# Designing a minibinder for a Burkholderiales GNAT family acetyltransferase

Target sequence: MTPDHLLTVERVAREHHDLVAALLYRYLSELGASTDYPYLHLYWQEAGRTPYLFRVGDNVAGFALVRNIERGLHEIAEFWVEPRYRRRGAGRAAALALFQAHPGEWSVASYPGNVGAELFWRNATAGFRPHIAPSHDRGASVYRFRSPADAGNTLLRESASPSAER

Starting binder: MSRRKSAREREREEFRAGAESALRKIRESPQARAFVIRQHGKNGPARWVALLEELLRNPEEITPEEFFERLA

Predicted structure:
């Protein structure tokens, strides 16, 4: 990202639900997954679910849905950067901002077969020295790592879309 | 620098390992090819294979950012 178009990562208030829903539809369509996603509303109801919007300048550039799936363990449930903003590391910057915003243990994986997301997560998590293990025996890897509490300020890019966690 | 790998060096090594895995999956897995076709069109698998092979031949010349940018 250039200095004059910084990527920002912000929590999403309930009044922006429909914006996230539209981005989520595009993301699921790109994955070839069912666009019937009945869990989105929980991101404003349950404390362990946090929705994020990515912007480049004034432009919406993507979104993420982060879950705390058990005490101190976080996951990326959904993560998407619009194709036109998948340049100059925007997706990687967004991912690092999320890891920094939620210190603790992380478990990140992609859809089986989504080689772009798998390669993206391998690159984005490399600095944390993740433990890499097979997942559900479906050809996906799970990246397990710790994001430290004092990692500094967040800033923030793109790539192939990561696979959604169910 | 010489005693311990920098973060950049480790990042590049992990990306290279990921590239090798991706190449193998595209060649061997119909599921991986279907994902690539859905995301990049009918010629997506060939484009991916060509770029991955180029990266693996020249790992110092193609950064992860350049790789993803050229695929977009």
């Amino acid at each position: 990202m250039t200095p004059d178009h910084l990527l920002t990562v912000e929590r999403v208030a309930r009044e922006h639900h429909d914006l996230v829903a539209a981005l989520l539809y595009r993301y699921l369509s790109e994955l070839g997954a069912s666009t019937d996603y009945p869990y989105l509303h929980l991101y404003w109801q349950e404390a362990g679910r946090t929705p994020y919007l990515f912007r480049v300048g004034d432009n919406v550039a993507g979104f993420a849905l982060v879950r705390n799936i058990e005490r101190g363990l976080h996951e990326i449930a959904e993560f998407w950067v619009e194709p036109r903003y998948r340049r100059r590391g925007a997706g990687r910057a967004a991912a690092l901002a999320l890891f920094q915003a939620h210190p603790g243990e992380w478990s990140v994986a992609s859809y089986p077969g989504n080689v772009g997301a798998e390669l993206f997560w391998r690159n984005a998590t490399a600095g944390f020295r993740p433990h890499i293990a097979p997942s559900h025996d479906r050809g996906a890897s799970v990246y397990r790592f710790r994001s430290p509490a004092d990692a500094g300020n967040t800033l923030l890019r793109e790539s192939a879309s990561p696979s959604a966690e169910r | 620098m010489s005693r311990r790998k920098s973060a950049r060096e480790r990042e590049r090594e992990e990306f290279r390992a990921g590239a090798e895995s991706a190449l193998r999956k595209i060649r061997e897995s119909p599921q991986a090819r279907a994902f690539v076709i859905r995301q990049h069109g009918k010629n997506g698998p060939a484009r991916w294979v060509a770029l991955l092979e180029e990266l693996l031949r020249n790992p110092e010349e193609i950064t992860p950012e350049e790789f993803f940018e050229r695929l977009a």

All structures here are computed, and every effect comes from scoring a predicted interface rather than from measurement.

## Step 1

What do the binder mutations E11D and Q39A do, given that Glu11 pairs with the target's Arg92 and meets Ala126, while Gln39 grazes its Glu30 and Asn114?

They are expected to enhance affinity, giving the best design so far. The shorter Asp11 keeps Ala126 but switches its salt bridge to the target's Arg129. Ala39 and the binder's Arg38 settle against target Glu30. Either mutation could be responsible.

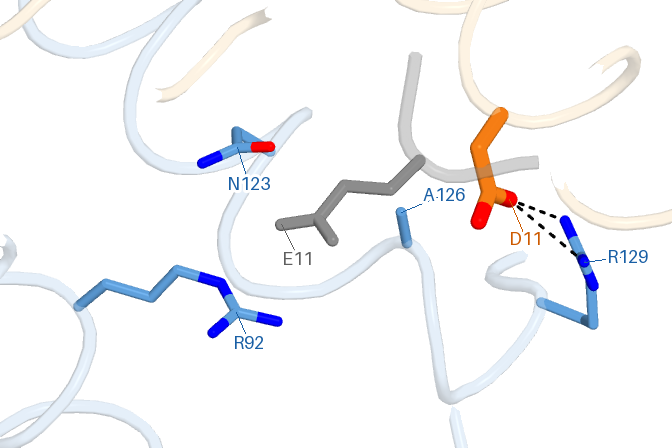
E11D near target Arg92, Ala126 and Arg129, with the old side chain gray, the new one orange and target residues blue. In every panel, a dashed line is a polar contact in that particular model; the discussion ignores those that don't recur across predictions.

## Step 2

Glu14 hydrogen-bonds to the backbone of target Arg122, Ala17 skims that arginine, and Ala72 touches target Arg87. What follows from E14A, A17E and A72R?

Affinity is expected to fall sharply. Glu17 gains a salt bridge to Arg122, but Ala14 loses the hydrogen bond, and Arg72 brings like charge near Arg87. Either cost might contribute.

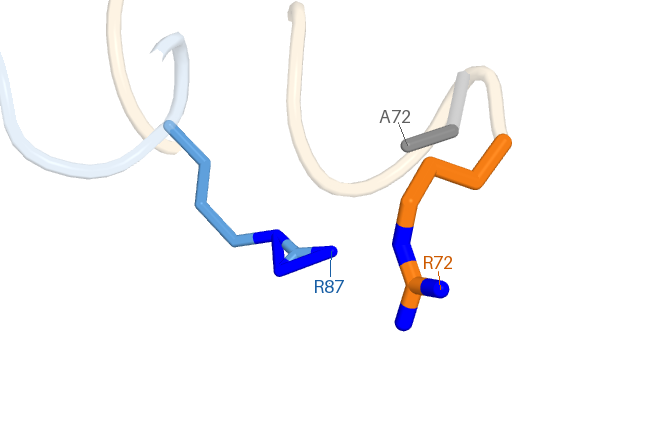
A72R beside target Arg87, with the old binder laid onto the new pose.

## Step 3

How do E14K, F15P and F67Y fare, when Glu14 bonds to target Arg122, Phe15 lies against target Leu119 and Asn123, and Phe67 also meets Leu119?

They are expected to reduce affinity greatly, and no reliable binding mode emerges. Lysine may repel Arg122, while proline removes an aromatic ring and could disrupt the binder's first helix.

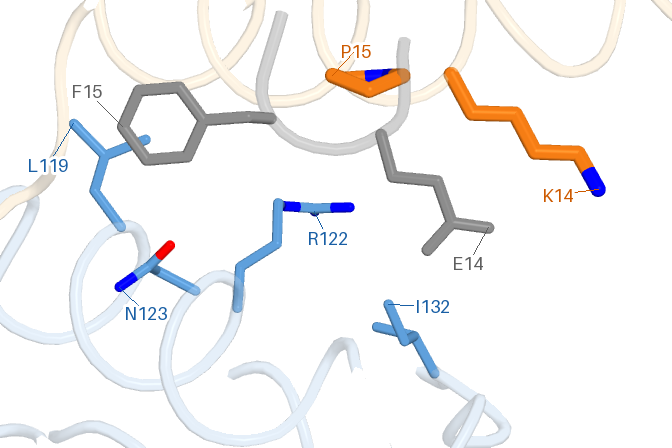
E14K and F15P near target Leu119, Arg122 and Asn123.

## Step 4

Phe15 and Trp48 share the target's Leu119, Trp48 also covers its Val115 and Gly116, and Glu69 engages its Arg87 and Arg88. What about F15Q, W48Y and E69Y?

A large loss of affinity is expected, with the binder's placement uncertain. Plausibly, the nonpolar patch suits glutamine and tyrosine less well, and Tyr69 cannot replace a salt bridge.

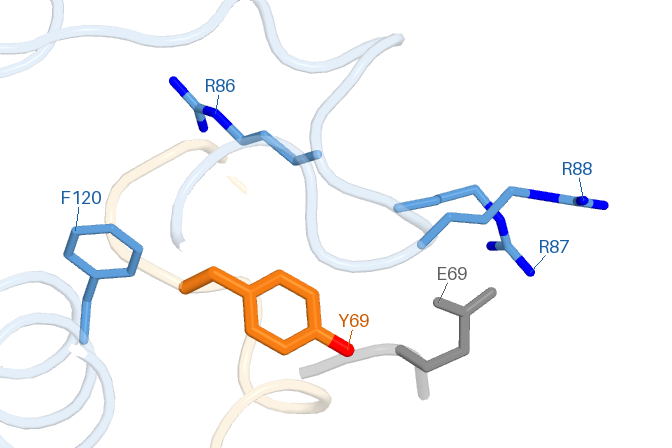
E69Y near target Arg86, Arg87 and Arg88, with the variant laid onto the earlier design's pose.

## Step 5

With Pro64 resting on target Asn123 and Ala72 on target Arg87, what is the effect of P64I and A72E?

Expected affinity drops steeply, although Ile64 keeps Asn123 and Glu72 forms a salt bridge with Arg87. The binder's Glu14 and Arg38 lose hydrogen bonds to the target backbone, so a subtle shift may outweigh the new charge pair.

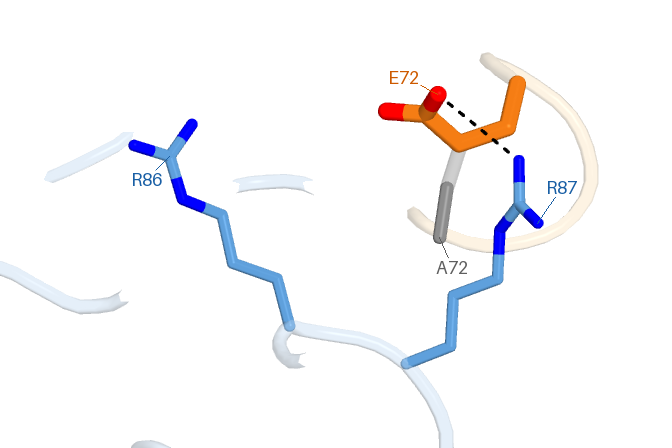
A72E beside target Arg86 and Arg87.

## Step 6

Ala17 lightly contacts target Arg122, Ala19 target Leu119, and Ala32 target Gly113 and Val115. What happens with A17S, A19L and A32V?

The trio is expected to reduce affinity considerably. Leu19 presses on Leu119 and Val32 on Val115, but the binder's Glu14 and Arg38 each lose a hydrogen bond to the target backbone. The added bulk perhaps displaces neighbors.

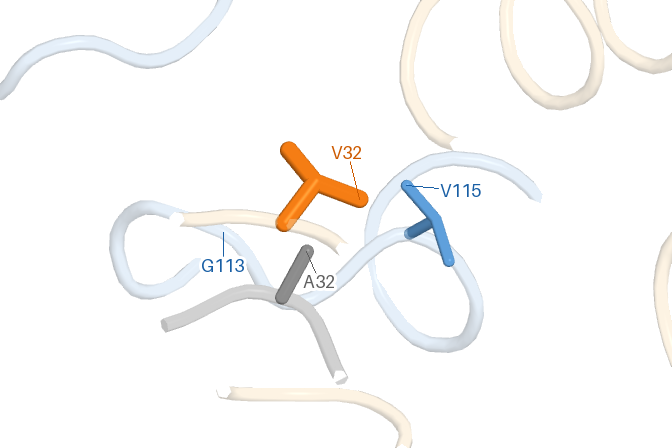
A32V beside target Gly113 and Val115.

## Step 7

What comes of A17E, E65D and A72R, where Ala17 grazes target Arg122, Glu65 grazes target Arg92 and Asn123, and Ala72 touches target Arg87?

This set is expected to enhance affinity and becomes the best design so far. Asp65 meets target Gly89 and pairs with Arg92. Arg72 lies along target Pro83, Arg86 and Arg87 despite the like charge, and Glu17 stays peripheral. Step 2 shared A17E and A72R, so keeping Glu14, adding Asp65, or both probably make the difference.

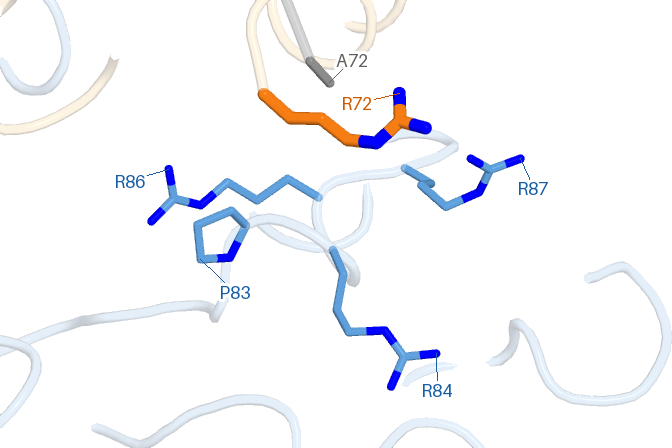
A72R among target Pro83, Arg84, Arg86 and Arg87.

## Step 8

Glu14 now makes a salt bridge and hydrogen bond with target Arg122, Phe35 covers target Tyr111, Gly113 and Asn114, and Leu52 skims target Leu119. How do E14R, F35M and L52V compare?

Much lower affinity is expected, and the complex cannot be modelled with confidence. Charge reversal beside Arg122 is a suspect, as is losing the flat ring at position 35.

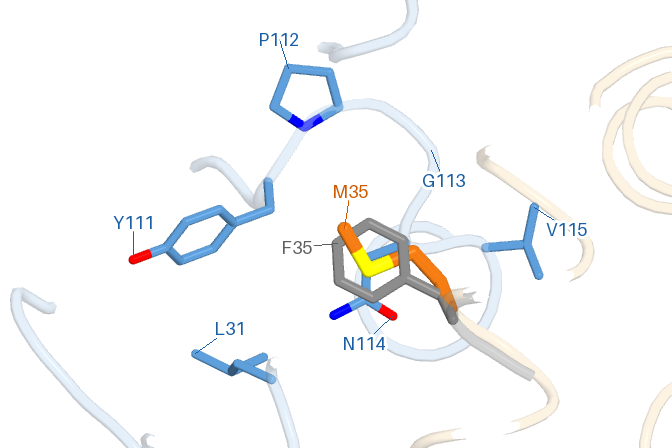
F35M near target Tyr111, Gly113 and Asn114, with the variant laid onto the earlier design's pose.

## Step 9

What do K25E and P64H do, given that Lys25 lies against target Val115 and pairs with Glu118, while Pro64 meets target Asn123?

They are expected to reduce affinity severely, leaving no dependable arrangement. Glu25 would face another acid, and the binder's fourth helix may need proline's rigidity.

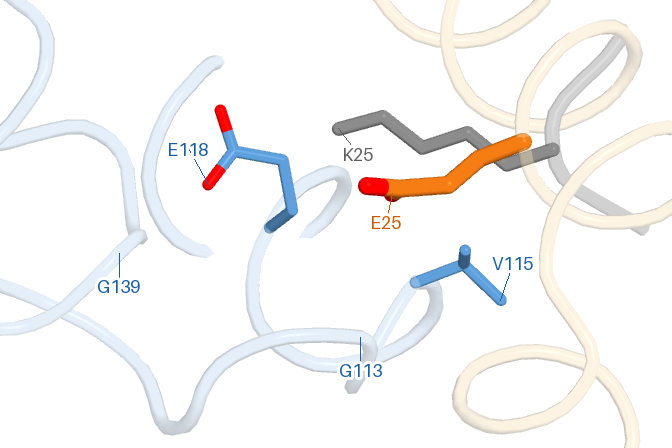
K25E near target Val115 and Glu118.

## Step 10

Ala19 sits at the edge of target Leu119, and Phe35 spans target Tyr111, Gly113 and Asn114. What results from A19M and F35L?

The expected result is a steep decline in affinity. Met19 adds little direct contact, Leu35 trades Tyr111 for target Leu31, and the binder's Arg38 loses its hydrogen bond to the Leu31 backbone. Leucine may fit this loop less well than phenylalanine.

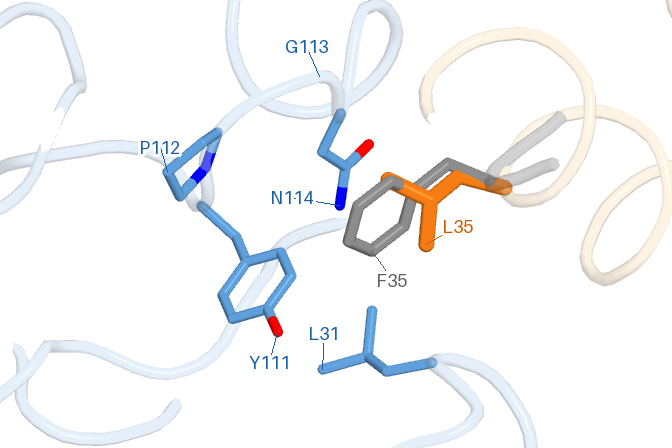
F35L near target Leu31, Tyr111, Gly113 and Asn114.

## Step 11

How do K25Y and E69W fare, when Lys25 pairs with target Glu118, and Glu69 pairs with target Arg87 and hydrogen-bonds to the Arg88 backbone?

Affinity is expected to suffer greatly, and the binder finds no convincing position. Neither aromatic side chain can form a salt bridge, a likely reason.

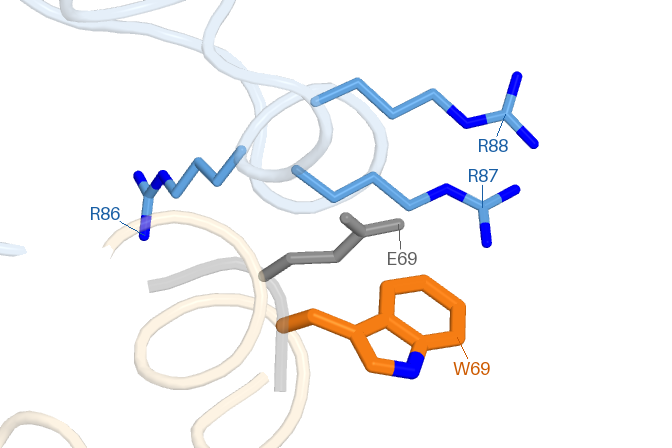
E69W beside target Arg86, Arg87 and Arg88.

## Step 12

Ala22 brushes target Val115, and Phe68 rests on target Leu119 and Phe120. What follows from A22L and F68L?

The pair is expected to reduce affinity substantially. Leu22 reaches Val115 and Leu119, while Leu68 keeps its partners and adds target Asn123. However, the binder's Ile26 leaves Val115 and its Gln31 loses a hydrogen bond to target Pro112, suggesting a disturbed fit.

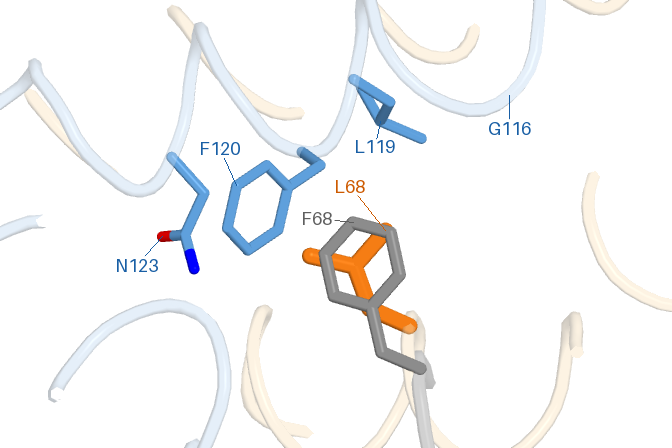
F68L among target Leu119, Phe120 and Asn123.

## Step 13

What about K5R, F35Y and A39F, where Lys5 has no lasting target partner, Phe35 covers target Tyr111, Gly113 and Asn114, and Ala39 skims target Glu30?

These are expected to reduce affinity, though less drastically. Arg5 stays free and Phe39 contacts target Glu30 and Leu31, but Tyr35 loses Tyr111. Retaining a similar ring may limit the damage.

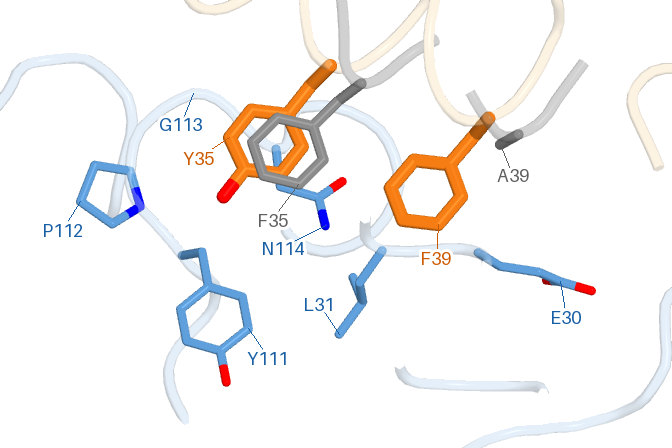
F35Y and A39F near target Glu30, Leu31, Tyr111 and Gly113.

## Step 14

Glu17 grazes target Arg122, Ser21 makes no consistent target contact, and Val36 just reaches target Val115. What do E17K, S21E and V36L bring?

An enhancement of affinity is expected, making this the best design so far. The longer Leu36 fits against Val115 as the binder's Trp48 leaves it. Lys17 and Glu21 contribute little direct contact but, about a turn apart, could stabilize their helix. Their effect cannot be separated from leucine's.

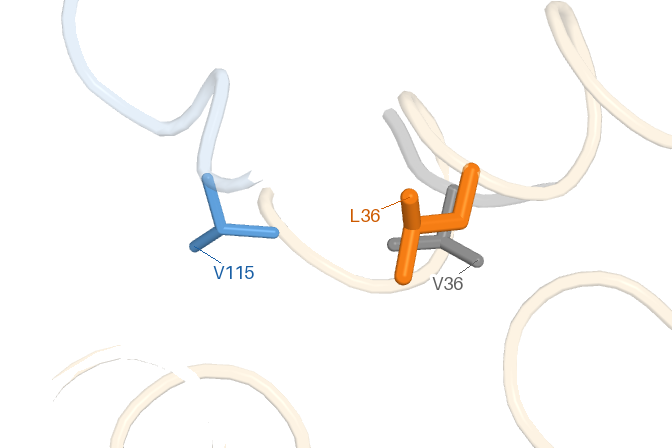
V36L beside target Val115.

## Step 15

What happens with F15A, F35W and W48Y, when Phe15 meets target Leu119 and Asn123, Phe35 covers target Leu31, Tyr111, Gly113 and Asn114, and Trp48 touches target Gly116?

They are expected to reduce affinity heavily, with no trustworthy complex predicted. Resizing these aromatic residues may leave gaps at positions 15 and 48 and crowd position 35.

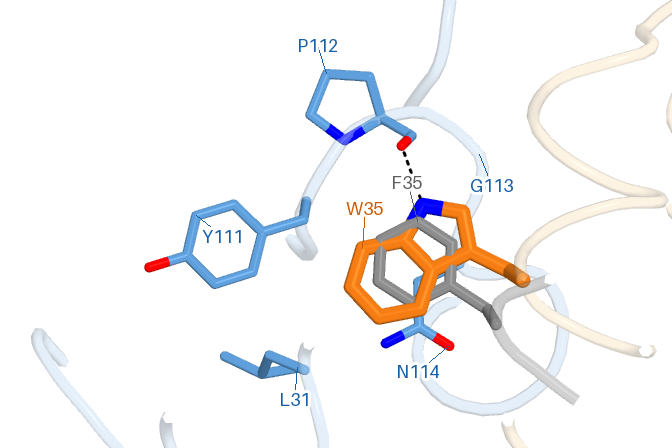
F35W near target Leu31, Tyr111, Gly113 and Asn114.

## Step 16

Phe15, Phe67 and Phe68 surround target Leu119, with Phe15 also on its Asn123 and Phe68 on its Phe120. How do F15W, F67Y and F68I compare?

Expected affinity falls markedly. Trp15 keeps its partners, but Tyr67 and Ile68 lose sustained contact, and the binder's Asp11 parts from target Arg129. This patch probably depends on the phenylalanines' shape.

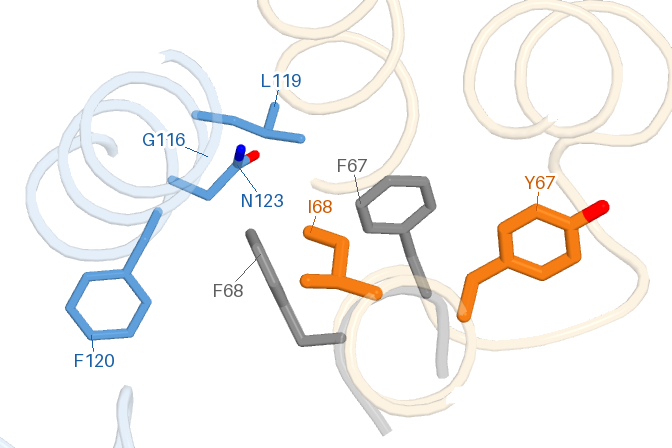
F68I and F67Y near target Leu119 and Phe120.

## What this target wants

The best design overall comes from step 14 and retains the mutations of steps 1 and 7, with Lys17 replacing Glu17. Its interface is confidently predicted, and its expected affinity is far above the starting binder's.

Final binder: MSRRKSARERDREEFRKGAEEALRKIRESPQARAFLIRAHGKNGPARWVALLEELLRNPEEITPDEFFERLR

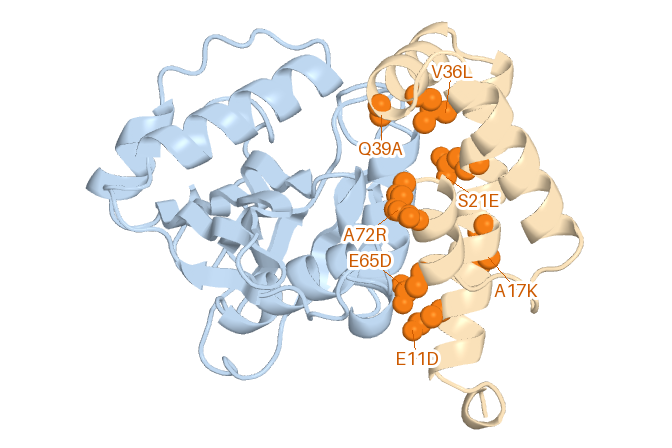
The final complex, with the target pale blue, the binder pale orange and side chains that differ from the start as orange spheres.

The predictions favor phenylalanine at binder positions 15, 67 and 68 around target Leu119, and at position 35 against the target's Tyr111 to Asn114 loop. Binder Lys25, Ile26, Ala32 and Leu36 surround target Val115, with Trp48 on target Gly116 and Pro64 on target Asn123.

Acidic side chains suit the target's arginines: binder Asp11 faces Arg129, Glu14 faces Arg122, Asp65 faces Arg92, and Glu69 faces Arg87. Binder Gln31 and Arg38 add hydrogen bonds to the target backbone.

Since mutations always come in groups, single-position preferences remain inferences. The predictions argue against replacing the interface aromatics or Pro64, removing the charges at positions 14, 25 and 69, or enlarging the alanines at 19, 22 and 32. They favor added contacts that leave the existing hydrogen bonds intact.